Client: Here is the target, a bacterial NlpC/P60 domain-containing protein: MSKVKLDGYLNKHISEICGVGYNKNSDNHCAHFVSHVLGLNFGYTCGMMVHSSQSAGSIRVQEIFPKCKQVGSWDTLNDSLECGLVFITRASNVNIQDKTMLNVPRKHVGIFYGKDIKKVWHYSNSRNRVVSQSIEEFSYHYRAPDNALFWGSFPEGIRL
And here is the starting design, an 83-residue minibinder: MISDGYRLELAEELPNGDYLLYAVPEDEADSADEVDLSLYPPIVVSEKLLEVDEHDNTRFRYGDRLFKVIELDGDVVERVPFR

The predicted pose of the binder on its target:
């Protein structure tokens, strides 16, 4: 089950997830975690950071966002979509129609799952581990007034 | 060039668009579950001094130096009093 798989990552440091050694606490691992869980290797990867030819994961939030099959503002999420990606960034950074996200600071991504009550599994760079939060808790990931949540269905061929 | 030994913990965006940061020694930041920010004086910086590098890492530019920046989770910030 998808929740059992996600819970298996809880409290893990990125070094327990990434096999190529891109694991410094001073680097951003939110997309890195998601990509290893889902097998995403779009664009720039952790392998490129360490000059490895091994299997690798995407590390850039704004390169994952356009690869979702569909995206939208969180308030447009169909309740029947039980699992997918959730993004938080300034609303002005995202163009839903063009399916683009600006390459600017303060972008974060996690995996949401749940039938009635959805939770988010994501890598906390401040705690240096995988955590899970309610959607409401995740919505406060950045202390800023104009942040917004966006959903994305998994890219083509990707399952949890 | 990237400065060593410290990383900046970005706590929040202030109403005027500036950022509140803390300079934490990397070994203390790596060894604790949560950093006690009351031990460090806050630093207020302009958003114009923040950049995203080609690896999706946020950096703070000060003169010729770049400092590593980690964004604090919002609930971590709420547990650390600023007064």
């Amino acid at each position: 089950m998808s929740k059992v798989k996600l819970d298996g990552y809880l409290n893990k440091h990125i070094s327990e997830i990434c096999g190529v050694g891109y694991n410094k606490n001073s680097d951003n691992h939110c997309a890195h975690f998601v990509s290893h869980v889902l097998g995403l290797n779009f664009g720039y990867t952790c392998g490129m950071m360490v000059h490895s030819s091994q299997s690798a994961g995407s590390i850039r939030v704004q390169e994952i966002f356009p690869k979702c099959k569909q995206v939208g503002s969180w308030d447009t999420l169909n309740d029947s979509l039980e699992c997918g990606l959730v993004f938080i960034t300034r609303a002005s950074n995202v163009n839903i129609q063009d399916k683009t996200m600006l390459n600017v600071p303060r972008k974060h991504v996690g995996i949401f799952y749940g039938k009635d009550i959805k939770k988010v599994w994501h890598y906390s760079n401040s705690r240096n581990r995988v955590v899970s939060q309610s959607i409401e808790e995740f919505s406060y990931h950045y202390r800023a007034p104009d942040n917004a949540l966006f959903w994305g269905s998994f890219p083509e061929g990707i399952r949890l | 060039m990237i400065s060593d030994g410290y990383r900046l913990e970005l706590a929040e965006e202030l109403p005027n668009g500036d950022y509140l940061l803390y300079a934490v020694p990397e070994d203390e930041a790596d060894s604790a579950d949560e950093v006690d920010l009351s031990l460090y004086p806050p630093i207020v910086v302009s958003e114009k001094l923040l950049e995203v590098d080609e690896h999706d890492n946020t950096r703070f530019r000060y003169g010729d130096r770049l400092f590593k920046v980690i964004e604090l989770d919002g609930d971590v910030v709420e547990r650390v009093p600023f007064r």
Where do they meet?

Consultant: On a site made mostly of target loops, including Asp27, the Val104 to Lys107 stretch, Ser124 to Arg127, and His141 to Arg143. It offers many basic side chains and hydrogen-bonding groups. Every structure and outcome here is computed, and none is measured.

Client: Is the R7Y/V52R mutant likely to gain or lose affinity?

Consultant: Likely to lose it, with no reliable placement on the target. Binder Arg7 only grazes the site, but Val52, on a strand, rests against target Val104 and Pro105. A long, charged arginine may suit that nonpolar patch poorly, though either edit could be responsible.

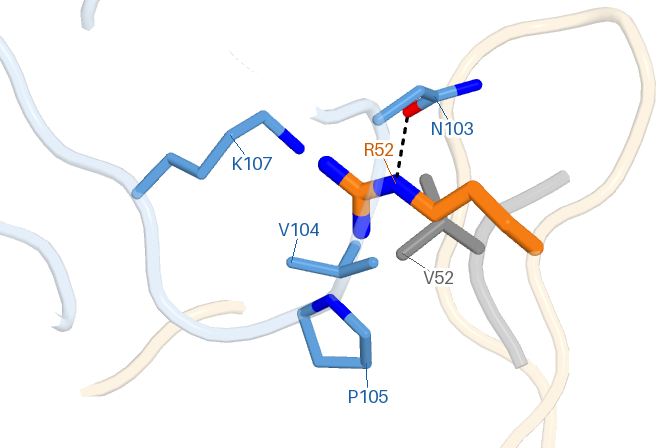
V52R near target Val104 and Pro105, with the old side chain gray, the new one orange and target residues blue. Here and below, any dashes link polar atoms that lie close in one sampled model; the text goes by what most predictions agree on, which may be fewer bonds.

Client: Does D56Y improve or worsen binding?

Consultant: It is predicted to worsen it, leaving the docking uncertain. The binder's strand residue Asp56 forms a salt bridge with target Lys107, hydrogen bonds to Asn28 and the Val61 backbone, and lies against Arg60. Tyrosine removes the charge and adds bulk where a compact carboxylate seems to fit.

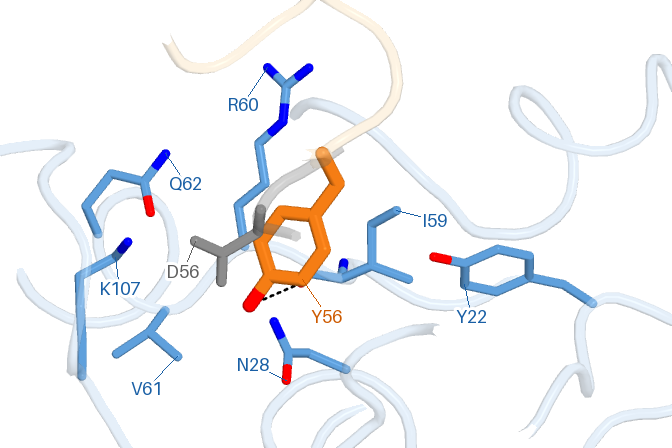
D56Y with target Asn28, Arg60, Val61 and Lys107.

Client: Is N57R stronger or weaker?

Consultant: About equal in the prediction, so it is not kept. Next along that strand, binder Asn57 hydrogen bonds to target Asp27 and the Asn28 backbone. Arginine trades those bonds for a salt bridge with Asp27, apparently an even exchange. Binder Lys68 also loses its hydrogen bond to target Ser26.

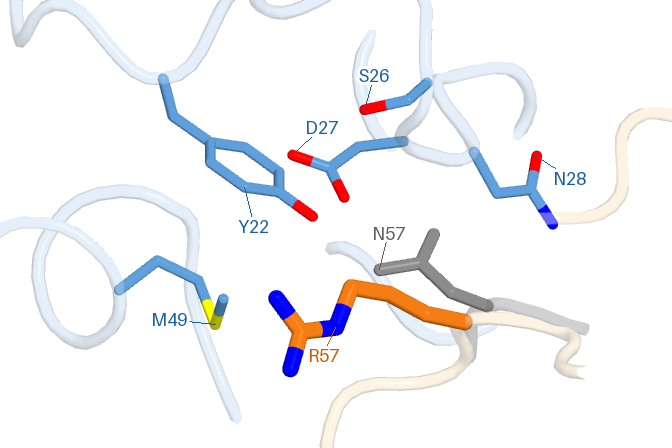
N57R with target Ser26, Asp27 and Asn28.

Client: In the model, does A11W/E13Y/V52Y tighten or loosen the complex?

Consultant: It loosens the modelled complex, and no clear arrangement emerges. Three binder strand positions turn aromatic: Ala11, which brushes target Arg143; Glu13, which pairs with Arg90 and bonds to the Arg143 backbone; and Val52, beside Pro105. Crowding is plausible, but I cannot single out one ring.

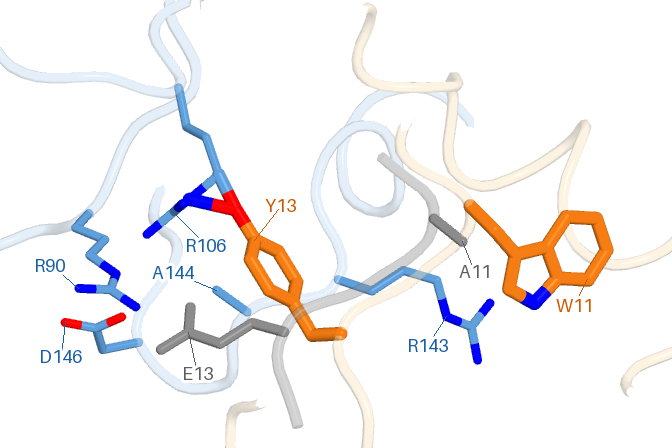
E13Y and A11W near target Arg90, Arg143 and Ala144.

Client: Would D73E gain or lose affinity?

Consultant: It is likely to gain, and becomes the best design so far. Binder loop residue Asp73 hydrogen bonds to target Ser124, Ser126 and His141 and forms a salt bridge with Arg127. Glutamate keeps the bridge and the side-chain bonds to both serines. It now nestles against those serines and His141, giving up the histidine hydrogen bond, and reaches the Asn125 backbone. The extra methylene probably lets the same charge fill the site better. Binder Asp33 also shifts from target Arg129 to a backbone bond with Ser126.

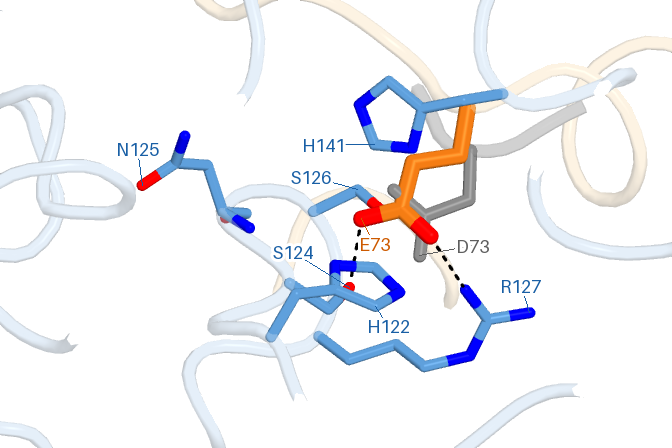
D73E with target Ser124, Asn125, Ser126, Arg127 and His141.

Client: Can you tell me whether L14D/K68L improves or worsens binding?

Consultant: It is predicted to worsen it greatly, with no dependable binding mode. Both are binder strand positions. Leu14 only skims target Pro145, while Lys68 now forms a salt bridge with Asp27 that leucine cannot make. That loss may matter, as may placing an acid at position 14.

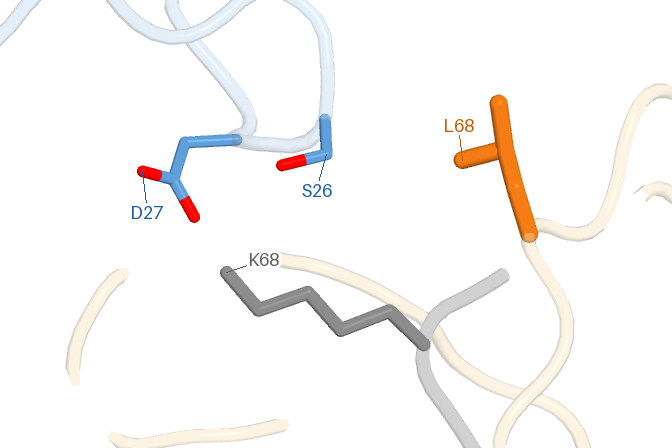
K68L overlaid on the earlier pose, with target Ser26 and Asp27.

Client: Stronger or weaker for Y19F/L50M/N57Q?

Consultant: Weaker than the best design so far, the model suggests, and its position is unresolved. Binder Tyr19 lies against target Arg106 and hydrogen bonds to Arg90, presumably through the hydroxyl that phenylalanine lacks. Leu50 just reaches Pro105, and lengthening Asn57 could disturb its bonds to Asp27 and Asn28. These conservative strand edits come together, so their effects cannot be separated.

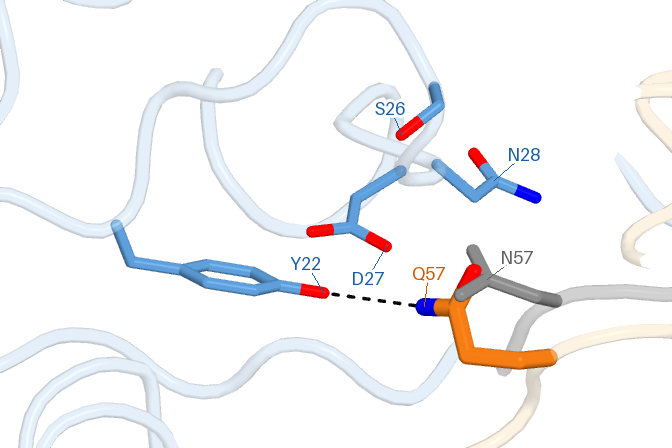
N57Q with target Ser26, Asp27 and Asn28.

Client: Does D33E/E73D/E78V tighten or loosen the complex?

Consultant: It loosens the computed complex greatly, leaving no trustworthy fit. Binder loop residue Asp33 contacts target Ser126 and Arg127, and helical Glu78 is at the fringe of Arg143. Shortening Glu73 undoes the earlier gain, but the starting design docks with aspartate there, so the other edits probably contribute.

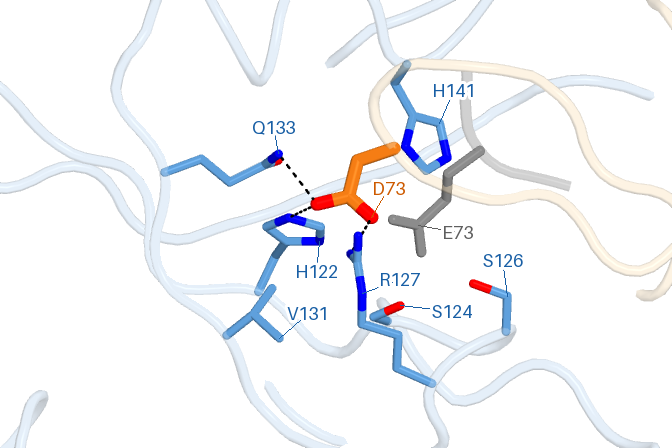
E73D with target Ser124, Ser126, Arg127 and His141.

Client: Should D33A/H55R gain or lose affinity?

Consultant: A large gain is expected, making it the best design so far. Binder loop residue His55 hydrogen bonds to target Tyr22 and touches Met49. Arginine lies against both and adds a salt bridge with Asp27, which suits its long chain and charged tip. Binder Ala33 gives up a salt bridge with target Arg127 but keeps the backbone bond to Ser126 and contact with both. Either edit, or the pair, could supply the gain.

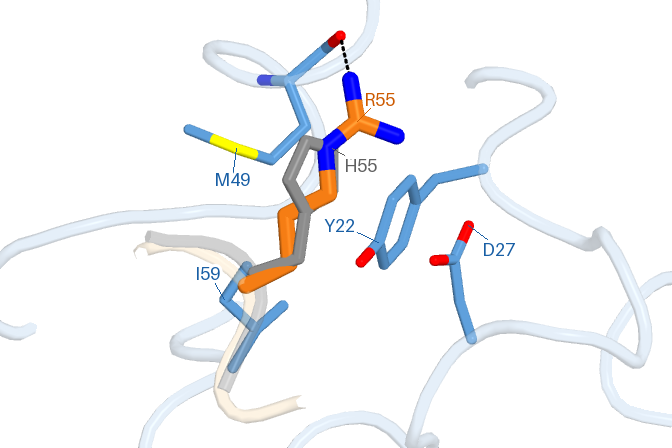
H55R with target Tyr22, Asp27 and Met49.

Client: Does E13L/D30P/E51T improve or worsen binding?

Consultant: It improves predicted binding, and all three edits carry forward. Binder Leu13 has no lasting target contact, so Glu13's bridge to Arg90 and backbone bond to Arg143 go, as does its unfavorable closeness to Asp146. Binder positions 30, in a loop, and 51, on a strand, still only graze target Asn128 and Pro105, respectively. Binder Glu71 also loses its bridge to target Arg106. Less repulsion or a stiffer loop might help, but the contacts do not explain the gain.

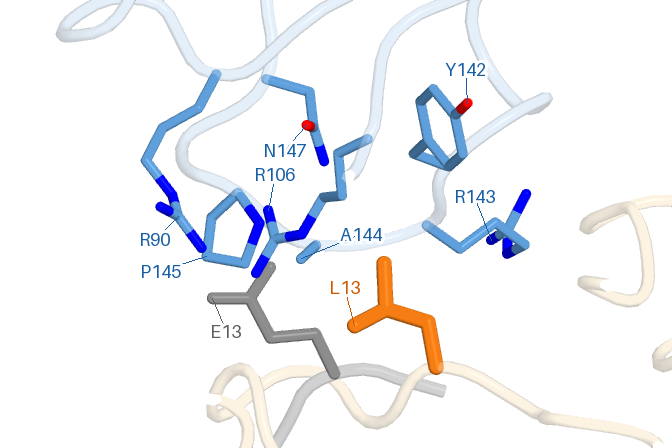
E13L near target Arg90, Arg143 and Ala144.

Client: Is V77A stronger or weaker?

Consultant: Weaker, as modelled. In the best design so far, this binder helix position makes no persistent target contact, and neither does alanine there. Valine may support the binder's own structure, but that is an inference.

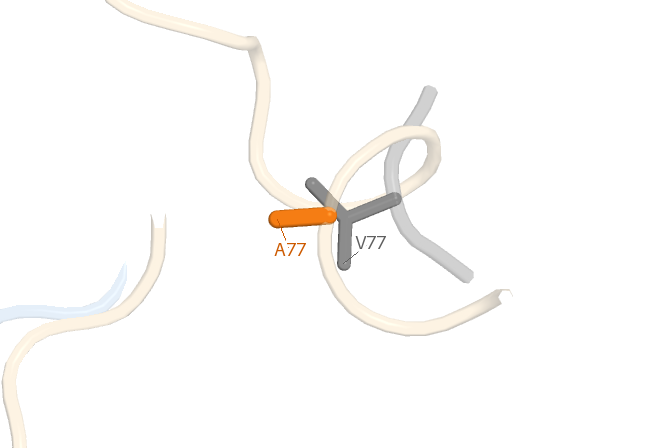
V77A, with no target residue close enough to be drawn.

Client: Does N57K/L72Y/E73V tighten or loosen things?

Consultant: The model loosens sharply and finds no convincing placement. Valine cannot reproduce binder Glu73's bonds to target Ser124 and Ser126 or its bridge to Arg127, making it a natural suspect. However, the mutant also replaces Asn57, which bonds to target Asp27 and Asn28, and enlarges Leu72 at the edge of Ser126.

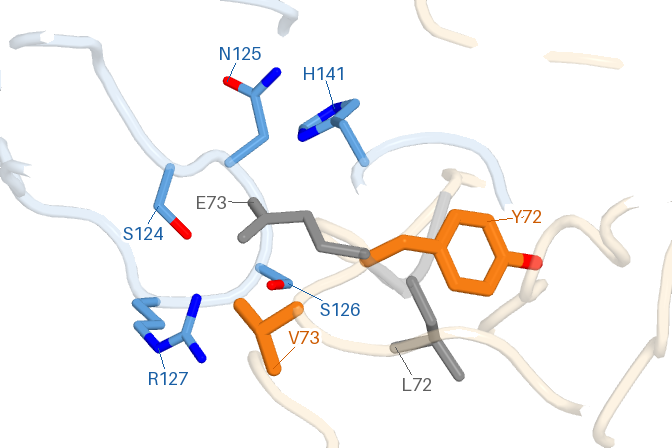
E73V and L72Y overlaid on the earlier pose, with target Ser124, Ser126, Arg127 and His141.

Client: Is E9L/S31R likely to gain or lose affinity?

Consultant: Likely neither, and it is not adopted. Binder strand position 9 has no regular target contact either way. In the loop, Arg31 stays against target Arg127 but loses serine's bond to the Ser126 backbone. Elsewhere, binder Glu71 regains its bridge to target Arg106, while Glu78 loses one to Arg143 and Glu73 loses some contact with Ser124. The changes may roughly cancel.

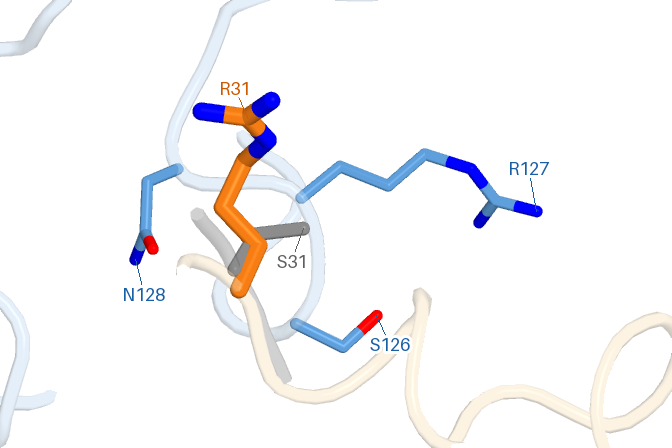
S31R with target Ser126, Arg127 and Asn128.

Client: Does F82E improve or worsen binding?

Consultant: It worsens it in the prediction. Neither residue holds a target contact from this loop near the binder's end, and binder Pro30 even gains a backbone hydrogen bond to target Asn128. The interface offers no explanation, though phenylalanine might help hold the binder together.

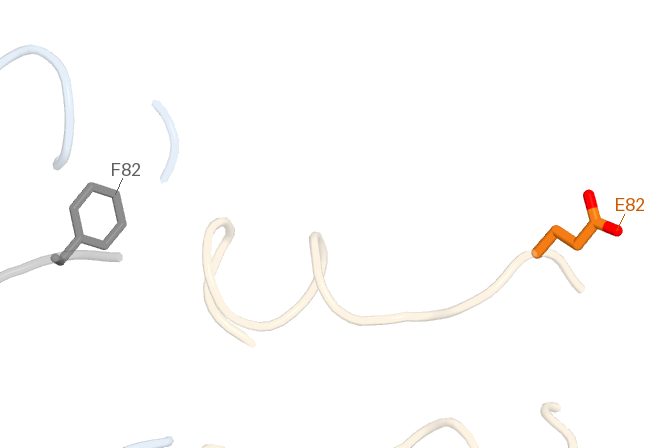
F82E, with the old binder overlaid on the new pose and no target residue close enough to be drawn.

Client: Which word fits D4E/I43R, stronger or weaker?

Consultant: Neither. Computed binding is about equal, so the best design so far stays. Binder positions 4, in a loop, and 43, on a strand, make no sustained target contact before or after, which fits the neutral result.

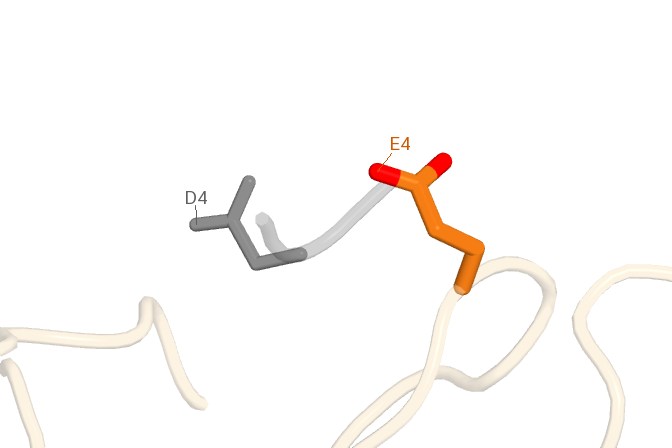
D4E, with the old binder overlaid on the new pose and no target residue close enough to be drawn.

Client: Does L50E/R55N/E78I tighten or loosen the complex?

Consultant: It loosens the predicted complex severely, and the docking becomes unreliable. Asparagine lacks binder Arg55's charge for target Asp27 and its reach along Tyr22 and Met49. Isoleucine cannot keep Glu78's bridge to target Arg143, and position 50 brings a charge near Pro105. All three could contribute.

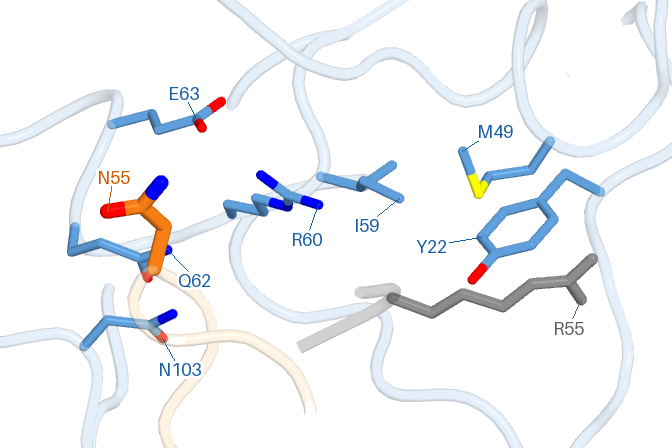
R55N overlaid on the earlier pose, with target Tyr22, Met49 and Ile59.

Client: Which design comes out best overall?

Consultant: The one carrying E13L/D30P/D33A/E51T/H55R/D73E, with a confidently modelled interface and far better predicted binding than the start: MISDGYRLELAELLPNGDYLLYAVPEDEAPSAAEVDLSLYPPIVVSEKLLTVDERDNTRFRYGDRLFKVIELEGDVVERVPFR

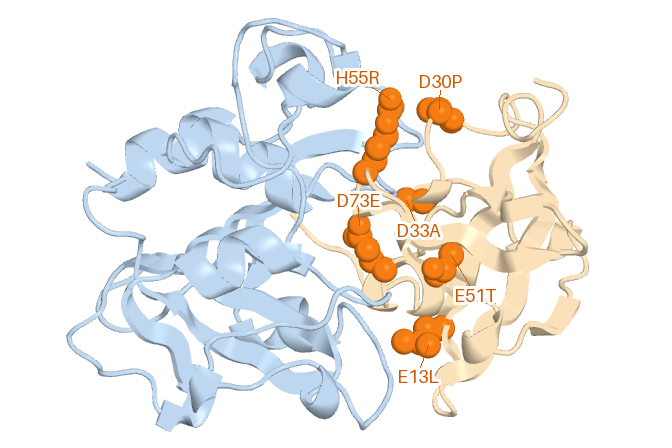
The final complex, with the target pale blue, the binder pale orange and side chains that differ from the start as orange spheres.

Client: What does this target want from a binder?

Consultant: The predictions favor charges matched to particular partners. The clearest single-edit evidence supports glutamate over aspartate at binder position 73, among target Ser124, Ser126, Arg127 and His141, and aspartate over tyrosine at 56, beside Lys107. Target Asp27 is met by binder Arg55, Lys68 and Asn57, although arginine serves about equally at 57. Binder Glu47, Asp75 and Glu78 pair with target Arg90, Arg127 and Arg143, respectively.

Shape also seems to count. Binder Val52 offers a compact nonpolar side chain to target Val104 and Pro105, while Ala32 and Ala33 bond through their backbones to Ser126, and Gly74 to His141.

The predictions argue against bulk at 56 and, less certainly because those edits come in groups, against bulk at 52 or removing the charges at 55, 68, 73 and 78. Acids at 13 and 33 appear dispensable. Avoid assuming that residues without target contacts are free to change, since both V77A and F82E weaken predicted binding.